Student: A tyrosine stands just past a short loop on the target, a phosphoribosyl-ATP pyrophosphatase, and a 73-residue minibinder lies against it.

The target sequence is MTSDRHILAQLMTVIEDRKTNPPPRSYTTKLFDGGVAKIGEKITEEAAEVVEAAEQAEDDAGRQQLVHEAADLIYHLWVMLGHCGIPLEQVEQELAGRFGVSGLDEKAARQAHSPPPGGADD

The starting binder is SAEIERKLRGKAEIETLIKMVLDGEITFETFREIVDAVAAENGLKSSYVNIVFDLTDYGVEQQAKAEAEKKNQ

This is the structural model for those sequences.
């Protein structure tokens, strides 16, 4: 069936696959091999770069740099989840609980609100 | 800044190369060579390039699996 998963869930799928099926020359595999210390170092580095980019996000180029640093931070957070065997759904359930929604109900509600596949014209 | 602008141009070029390798217009080996050159020329971080390679390699793998499944139908 066609997957309509959010890009962040698709990212987590790739990271989990790389843990189980490591290719011979993989950055993600090197992160896993380095463990919490290596992955944590990258998380801290990218978080600082997000703050720095935000301080300079006054034009389109600076805002695009912030987008890049945010994507890099998210990548390394997902790698830490994968290293520790935490499925992304558990993080989603934690946040859903703070909104007062169970994880199963939130997942069903998100799927019900998926936009139709392509084809709509202005 | 000029450095940020150069990095953004390099990333845009790499995004075009990603589409080309996924479309089969270039091989993954050729893709890696050109991306390394673009990254070096534009000062792109090695972590960015390495993430691109991992995600794109996965994309190529999924396309190969989908082609094999069509052949078996």
């Amino acid at each position: 069936m066609t997957s309509d998963r959010h890009i962040l869930a698709q990212l987590m799928t790739v990271i989990e696959d790389r843990k189980t099926n490591p290719p011979p020359r993989s950055y993600t595999t090197k992160l896993f091999d380095g463990g919490v210390a290596k992955i944590g170092e990258k998380i801290t580095e990218e978080a600082a770069e997000v703050v720095e980019a935000a301080e300079q996000a006054e034009d389109d180029a600076g805002r695009q740099q912030l987008v890049h640093e945010a994507a890099d931070l998210i990548y390394h957070l997902w790698v830490m989840l994968g290293h520790c065997g935490i499925p992304l759904e558990q993080v989603e359930q934690e946040l859903a609980g703070r909104f007062g929604v169970s994880g199963l109900d939130e997942k069903a509600a998100r799927q019900a609100h998926s936009p139709p596949p392509g084809g709509a014209d202005d | 800044s000029a450095e940020i602008e150069r990095k953004l141009r390099g990333k845009a070029e790499i995004e075009t190369l990603i589409k080309m390798v996924l479309d089969g217009e270039i091989t993954f080996e050729t893709f890696r060579e050109i991306v390394d050159a673009v990254a070096a020329e534009n000062g792109l971080k090695s972590s960015y390039v390495n993430i691109v390679f991992d995600l794109t390699d996965y994309g190529v793998e999924q396309q190969a699996k989908a082609e094999a499944e069509k052949k078996n139908q």

How do they meet?

Tutor: All structures and binding effects here are computed predictions, not measurements. That tyrosine is target Y27. The binder's third helix runs past it and target R18, while its first helix lies near target A61, Q64 and H68. Each candidate is compared with the parent, the best design so far.

Student: What does E5D+I51F+Y58L do to the binder?

Tutor: It is predicted to destabilize the complex greatly, leaving no reliable pose. In the parent, I51 packs against target Y27 and Y75, Y58 covers target V14, D17 and R18, and E5 hardly makes contact. Reshaping either packing residue could be responsible.

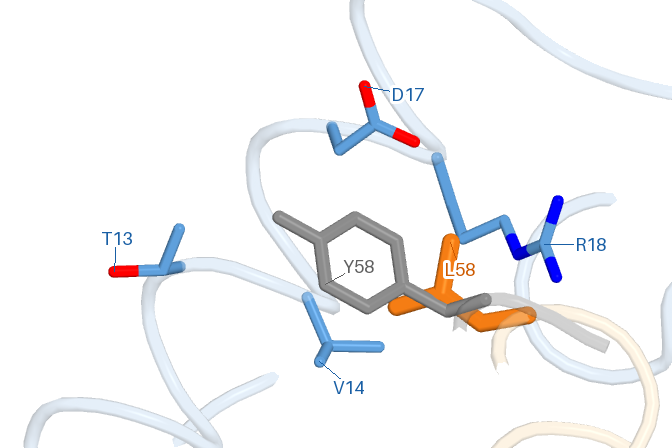
Y58L near target V14, D17 and R18, with the old side chain gray, the new one orange and target residues blue. The close-ups each come from a single predicted structure, whose polar contacts are dashed; the discussion ignores those that don't recur across predictions.

Student: And K45L+D54S+Y58V?

Tutor: Severe destabilization is predicted, with no dependable placement. Binder K45 forms salt bridges with target E46, E49, E69 and D72, which leucine cannot do. Serine may be too short for D54's hydrogen bonds to target S26, Y27 and T28, and the ring at 58 goes too.

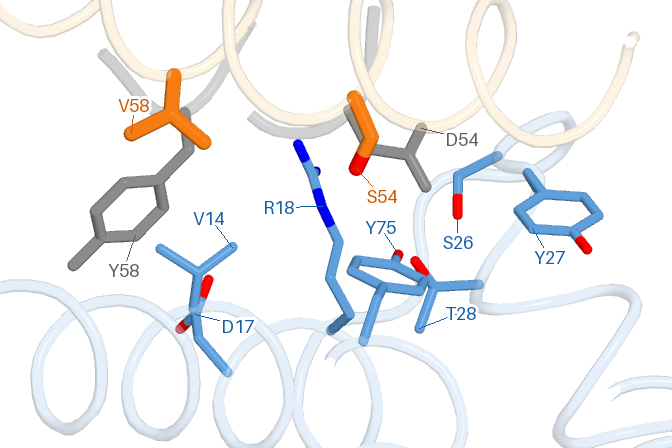
D54S and Y58V with target V14, R18, S26, Y27 and T28.

Student: How about L8V+K11N+D54H?

Tutor: This too is predicted to destabilize the complex sharply, and the pose is uncertain. Binder L8 rests on target A61 and Q64, and K11 hydrogen-bonds to target H68; both get shorter. Histidine probably also substitutes poorly for a carboxylate accepting backbone hydrogen bonds.

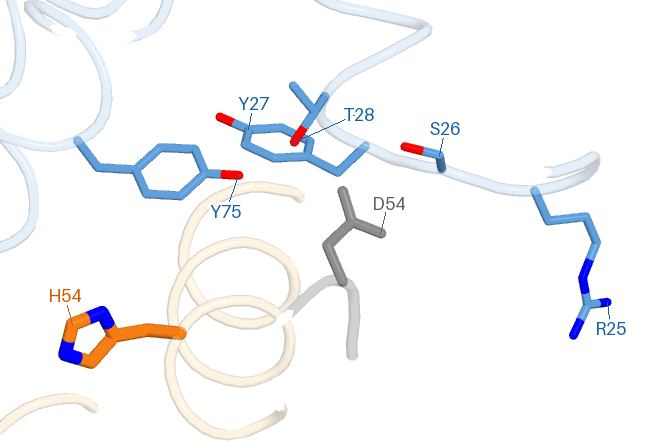
D54H, laid onto the parent's pose, beside target S26, Y27 and T28.

Student: What about R32Y+S47Y?

Tutor: The pair is predicted to destabilize the complex. Binder Y32 makes no lasting contact, whereas Y47 packs into the site and hydrogen-bonds to target E46 and D72. Binder K45 loses its salt bridges to those same acids, so the new contacts may displace more valuable ones.

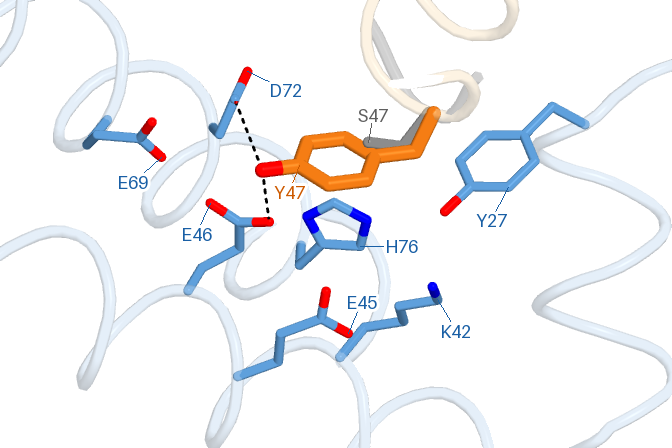
S47Y among target Y27, E46, D72 and H76.

Student: What happens with L8F+N50G?

Tutor: It is predicted to stabilize the complex and becomes the parent. Binder position 8 shifts from target A61 and Q64 to Q64 and Q65, while glycine gives up most of N50's contact with target Y27. Either the broader ring or the extra room beside Y27 could help.

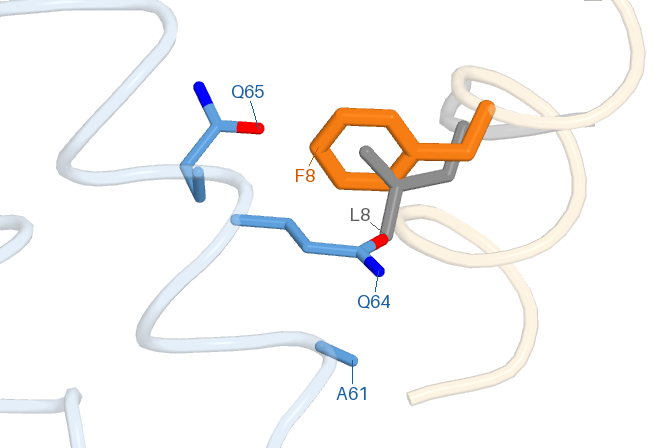
L8F beside target A61, Q64 and Q65.

Student: From there, K45R+G50Q+Y58N?

Tutor: The prediction is strong destabilization, without a trustworthy pose. Arginine keeps the charge at binder 45 but changes its shape, glutamine adds bulk near target Y27, and asparagine removes the ring over target V14. Their effects cannot be separated.

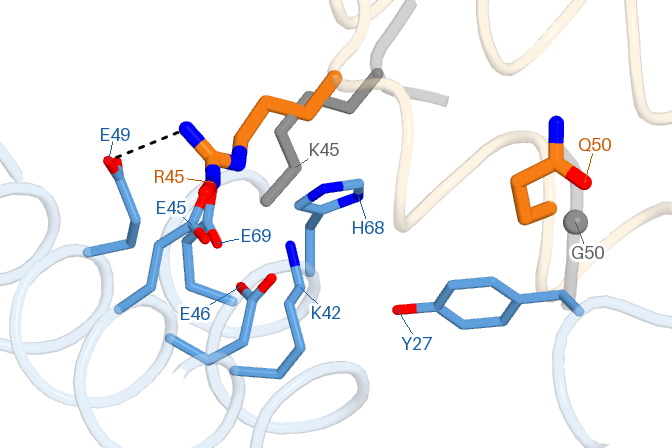
K45R and G50Q with target Y27, E46, E49 and E69.

Student: And I4L+F8H+Y48L?

Tutor: Predicted stability is about unchanged, so the parent stays. Binder position 4 moves from target A61 to Q65, and H8 gains a hydrogen bond to Q65, while L48 loses the tyrosine's contact with target H68. Gains and losses may cancel, or all be small.

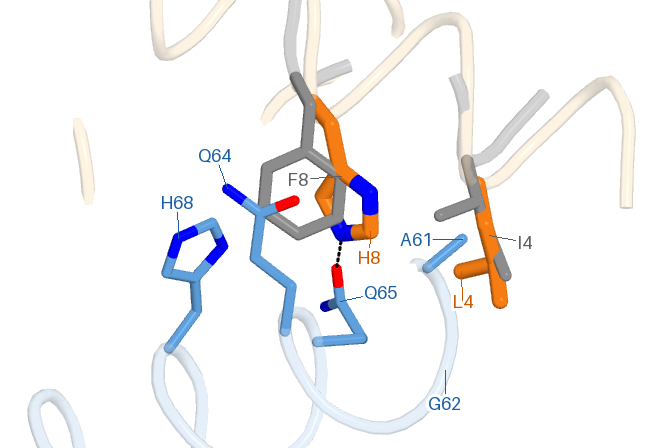
F8H and I4L near target A61, Q64 and Q65.

Student: How does F8L+G50D fare?

Tutor: It is predicted to destabilize the complex. Binder L8 returns to target A61 and Q64, and D50 presses on target Y27. Binder S47 loses contact with that ring, and Y48 with target H68, suggesting a less favorable seating of the third helix.

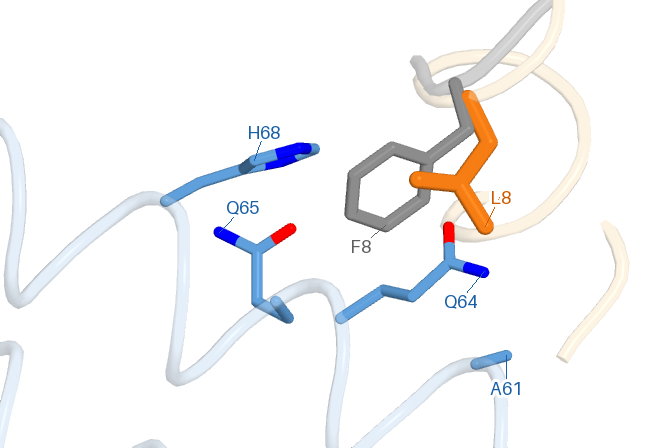
F8L against target A61, Q64 and Q65.

Student: What of I51L+L55F+D57E?

Tutor: Together they are predicted to destabilize the complex. Binder L51 keeps target Y75 but loses Y27, and F55 reaches the same target L11 and V14 as leucine. Despite its charge, E57 trades the salt bridge with target R18 for contact with P23. Binder D54 also loses its bond to Y27's backbone, so geometry seems to matter alongside chemistry.

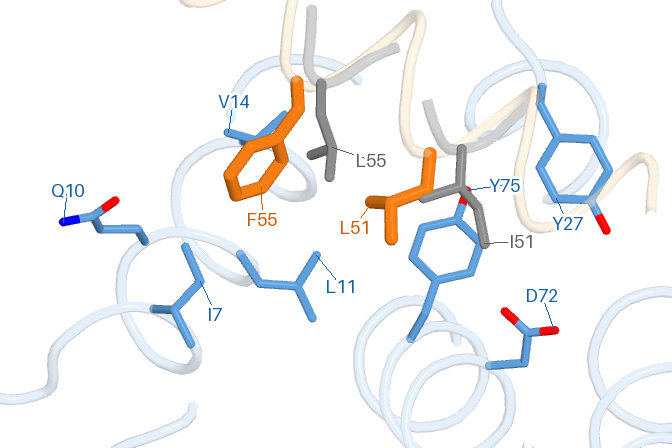
L55F and I51L with target L11, V14, Y27 and Y75.

Student: And Y58L+E61A?

Tutor: A large destabilization is predicted, with no convincing pose. Binder Y58 and E61 both engage target R18, by packing and by a salt bridge. Removing E61's like-charge approach to target D17 apparently cannot make up for disturbing them.

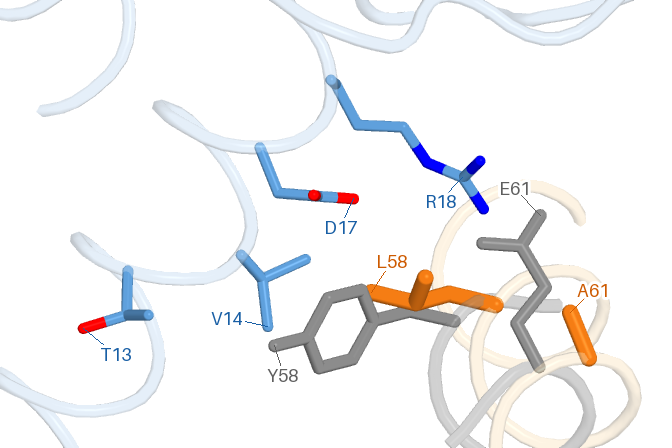
Y58L beside target V14, D17 and R18.

Student: What does F8D+I51V+D54E give?

Tutor: It is predicted to destabilize the complex greatly. Binder D8 only grazes target Q64 and H68, and V51 loses target Y27. E54 keeps the hydrogen bonds to target S26, Y27 and T28 and adds a salt bridge with R18, so lost packing looks the likelier cause.

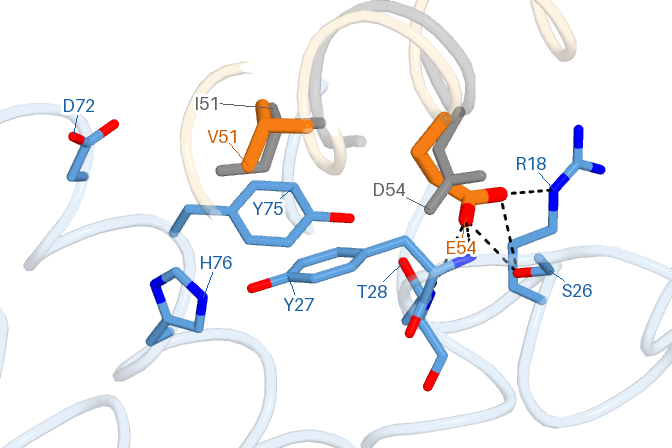
D54E and I51V with target R18, S26, Y27, T28 and Y75.

Student: How about F8L+G50N+D57R?

Tutor: Destabilization is predicted here. The first two replacements restore the starting residues, and binder S47 and Y48 again lose their packing. R57 reaches target P23 and the P24 backbone, but forfeits the salt bridge with target R18, whose charge it now shares.

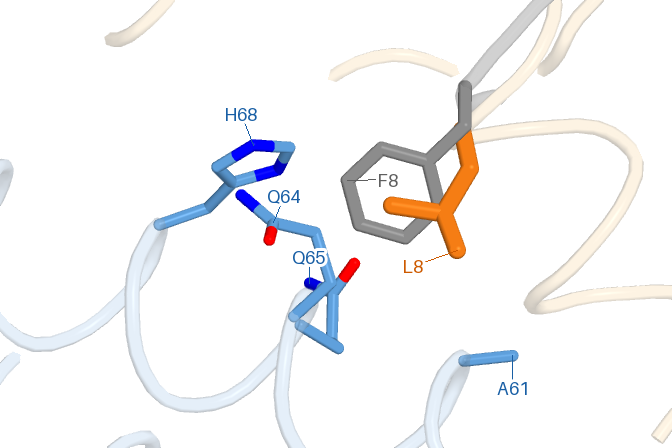
F8L near target A61, Q64 and H68.

Student: And K11Y+I14V+D54E?

Tutor: This candidate is predicted to stabilize the complex and takes over as parent. Binder Y11 packs on target H68 without lysine's hydrogen bond, and position 14 stays out of contact. The longer E54 retains the bonds to target S26, Y27 and T28 while forming a salt bridge with R18. Binder S47 also gains a hydrogen bond to target E46. E54 is a plausible contributor, though it is never tested alone.

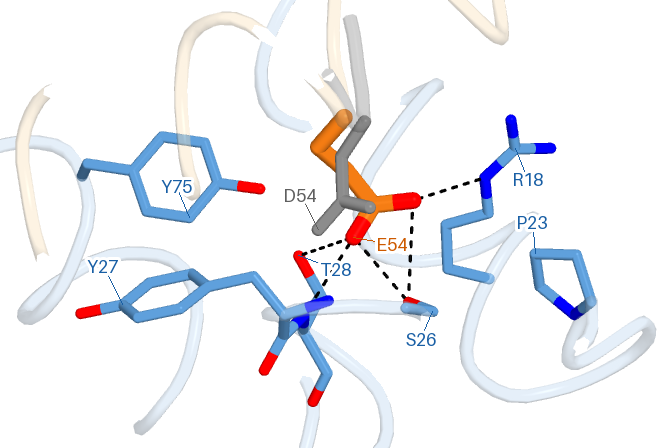
D54E among target R18, S26, Y27 and T28.

Student: What follows from D57V+Y58R?

Tutor: The complex is predicted to be heavily destabilized, and no pose is credible. Valine cannot replace binder D57's salt bridge with target R18, and arginine puts a positive charge where Y58 lay against that same residue.

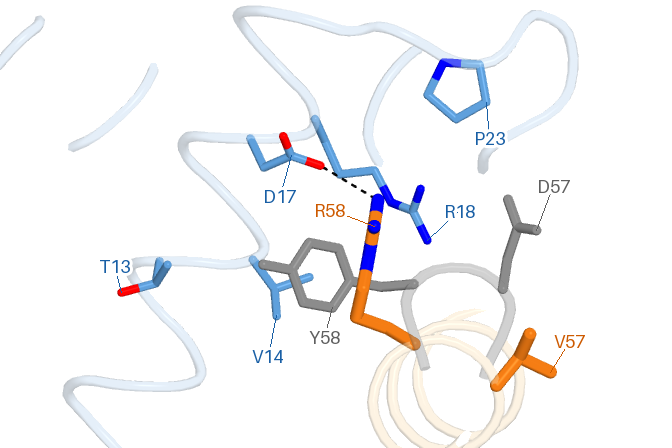
Y58R and D57V near target V14, D17, R18 and P23.

Student: And F8L+D23N+E67R?

Tutor: They are predicted to stabilize the complex, and all three are carried forward. Binder L8 keeps target A61 and Q64 but drops Q65, while positions 23 and 67 make no steady contact before or after. The contacts don't explain the gain. The binder does become less negative, which might suit an acidic target.

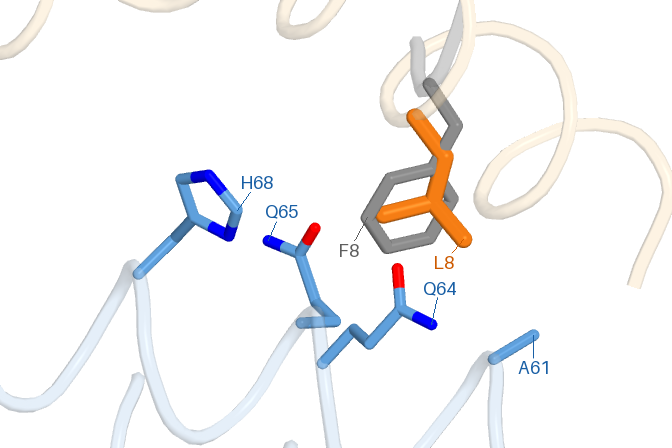
F8L with target A61, Q64 and Q65.

Student: What about M20Q+I34K+K70A?

Tutor: No real change in stability is predicted, and the parent is kept. None of these binder positions holds a contact with the target, old or new, though binder I4 picks up target G62.

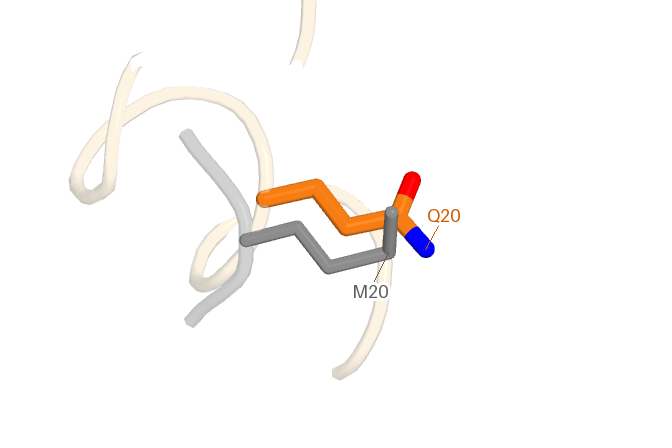
M20Q, with no target residue close enough to draw.

Student: And E5R+Y48I+D57T?

Tutor: That combination is predicted to destabilize the complex. Binder positions 5 and 48 have only marginal contacts to lose. T57 merely brushes target R18, so the missing salt bridge is the likeliest cost.

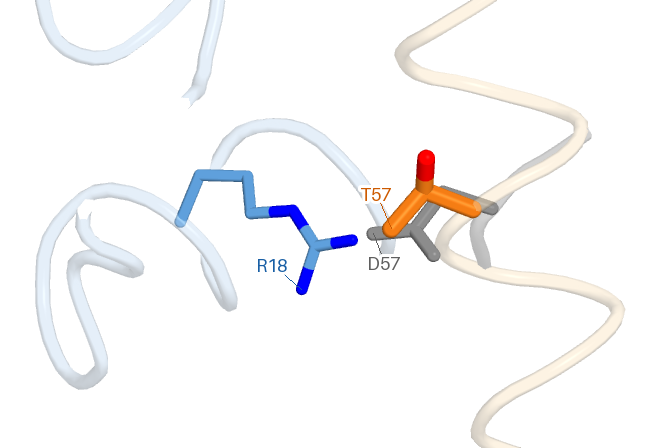
D57T beside target R18.

Student: Which design is best overall?

Tutor: The one carrying K11Y+I14V+D23N+N50G+D54E+E67R, with leucine back at 8. It has a confidently modelled interface and is predicted to form a far more stable complex than the start.

Its sequence is SAEIERKLRGYAEVETLIKMVLNGEITFETFREIVDAVAAENGLKSSYVGIVFELTDYGVEQQAKARAEKKNQ

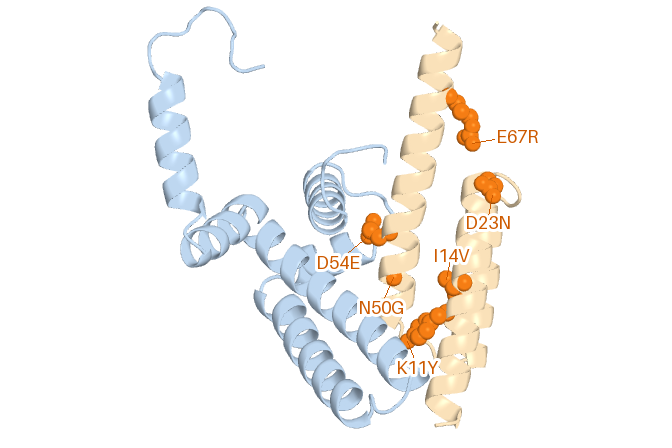
The final complex, target pale blue and binder pale orange, with side chains that differ from the start as orange spheres.

Student: So what does this target want from a binder?

Tutor: The predictions favor surrounding target R18 with acids at binder 54, 57 and 61, and with Y58, which also covers target V14. Every candidate replacing Y58 loses its pose, and every one replacing D57 fares worse, though always alongside other replacements. At 54, glutamate reaches both R18 and the target's S26 to T28 stretch.

They also favor K45 in the target's acidic cluster, with a small neighbor at 47. Binder I51 suits target Y27 and Y75, L55 suits target L11 and V14, and glycine at 50 leaves room beside Y27. The first helix is more tolerant, accepting leucine or a ring at 8 and tyrosine at 11.

The changes to avoid are those that crowd K45's partners, give up packing on Y27 from position 51, or bring positive charge up to R18.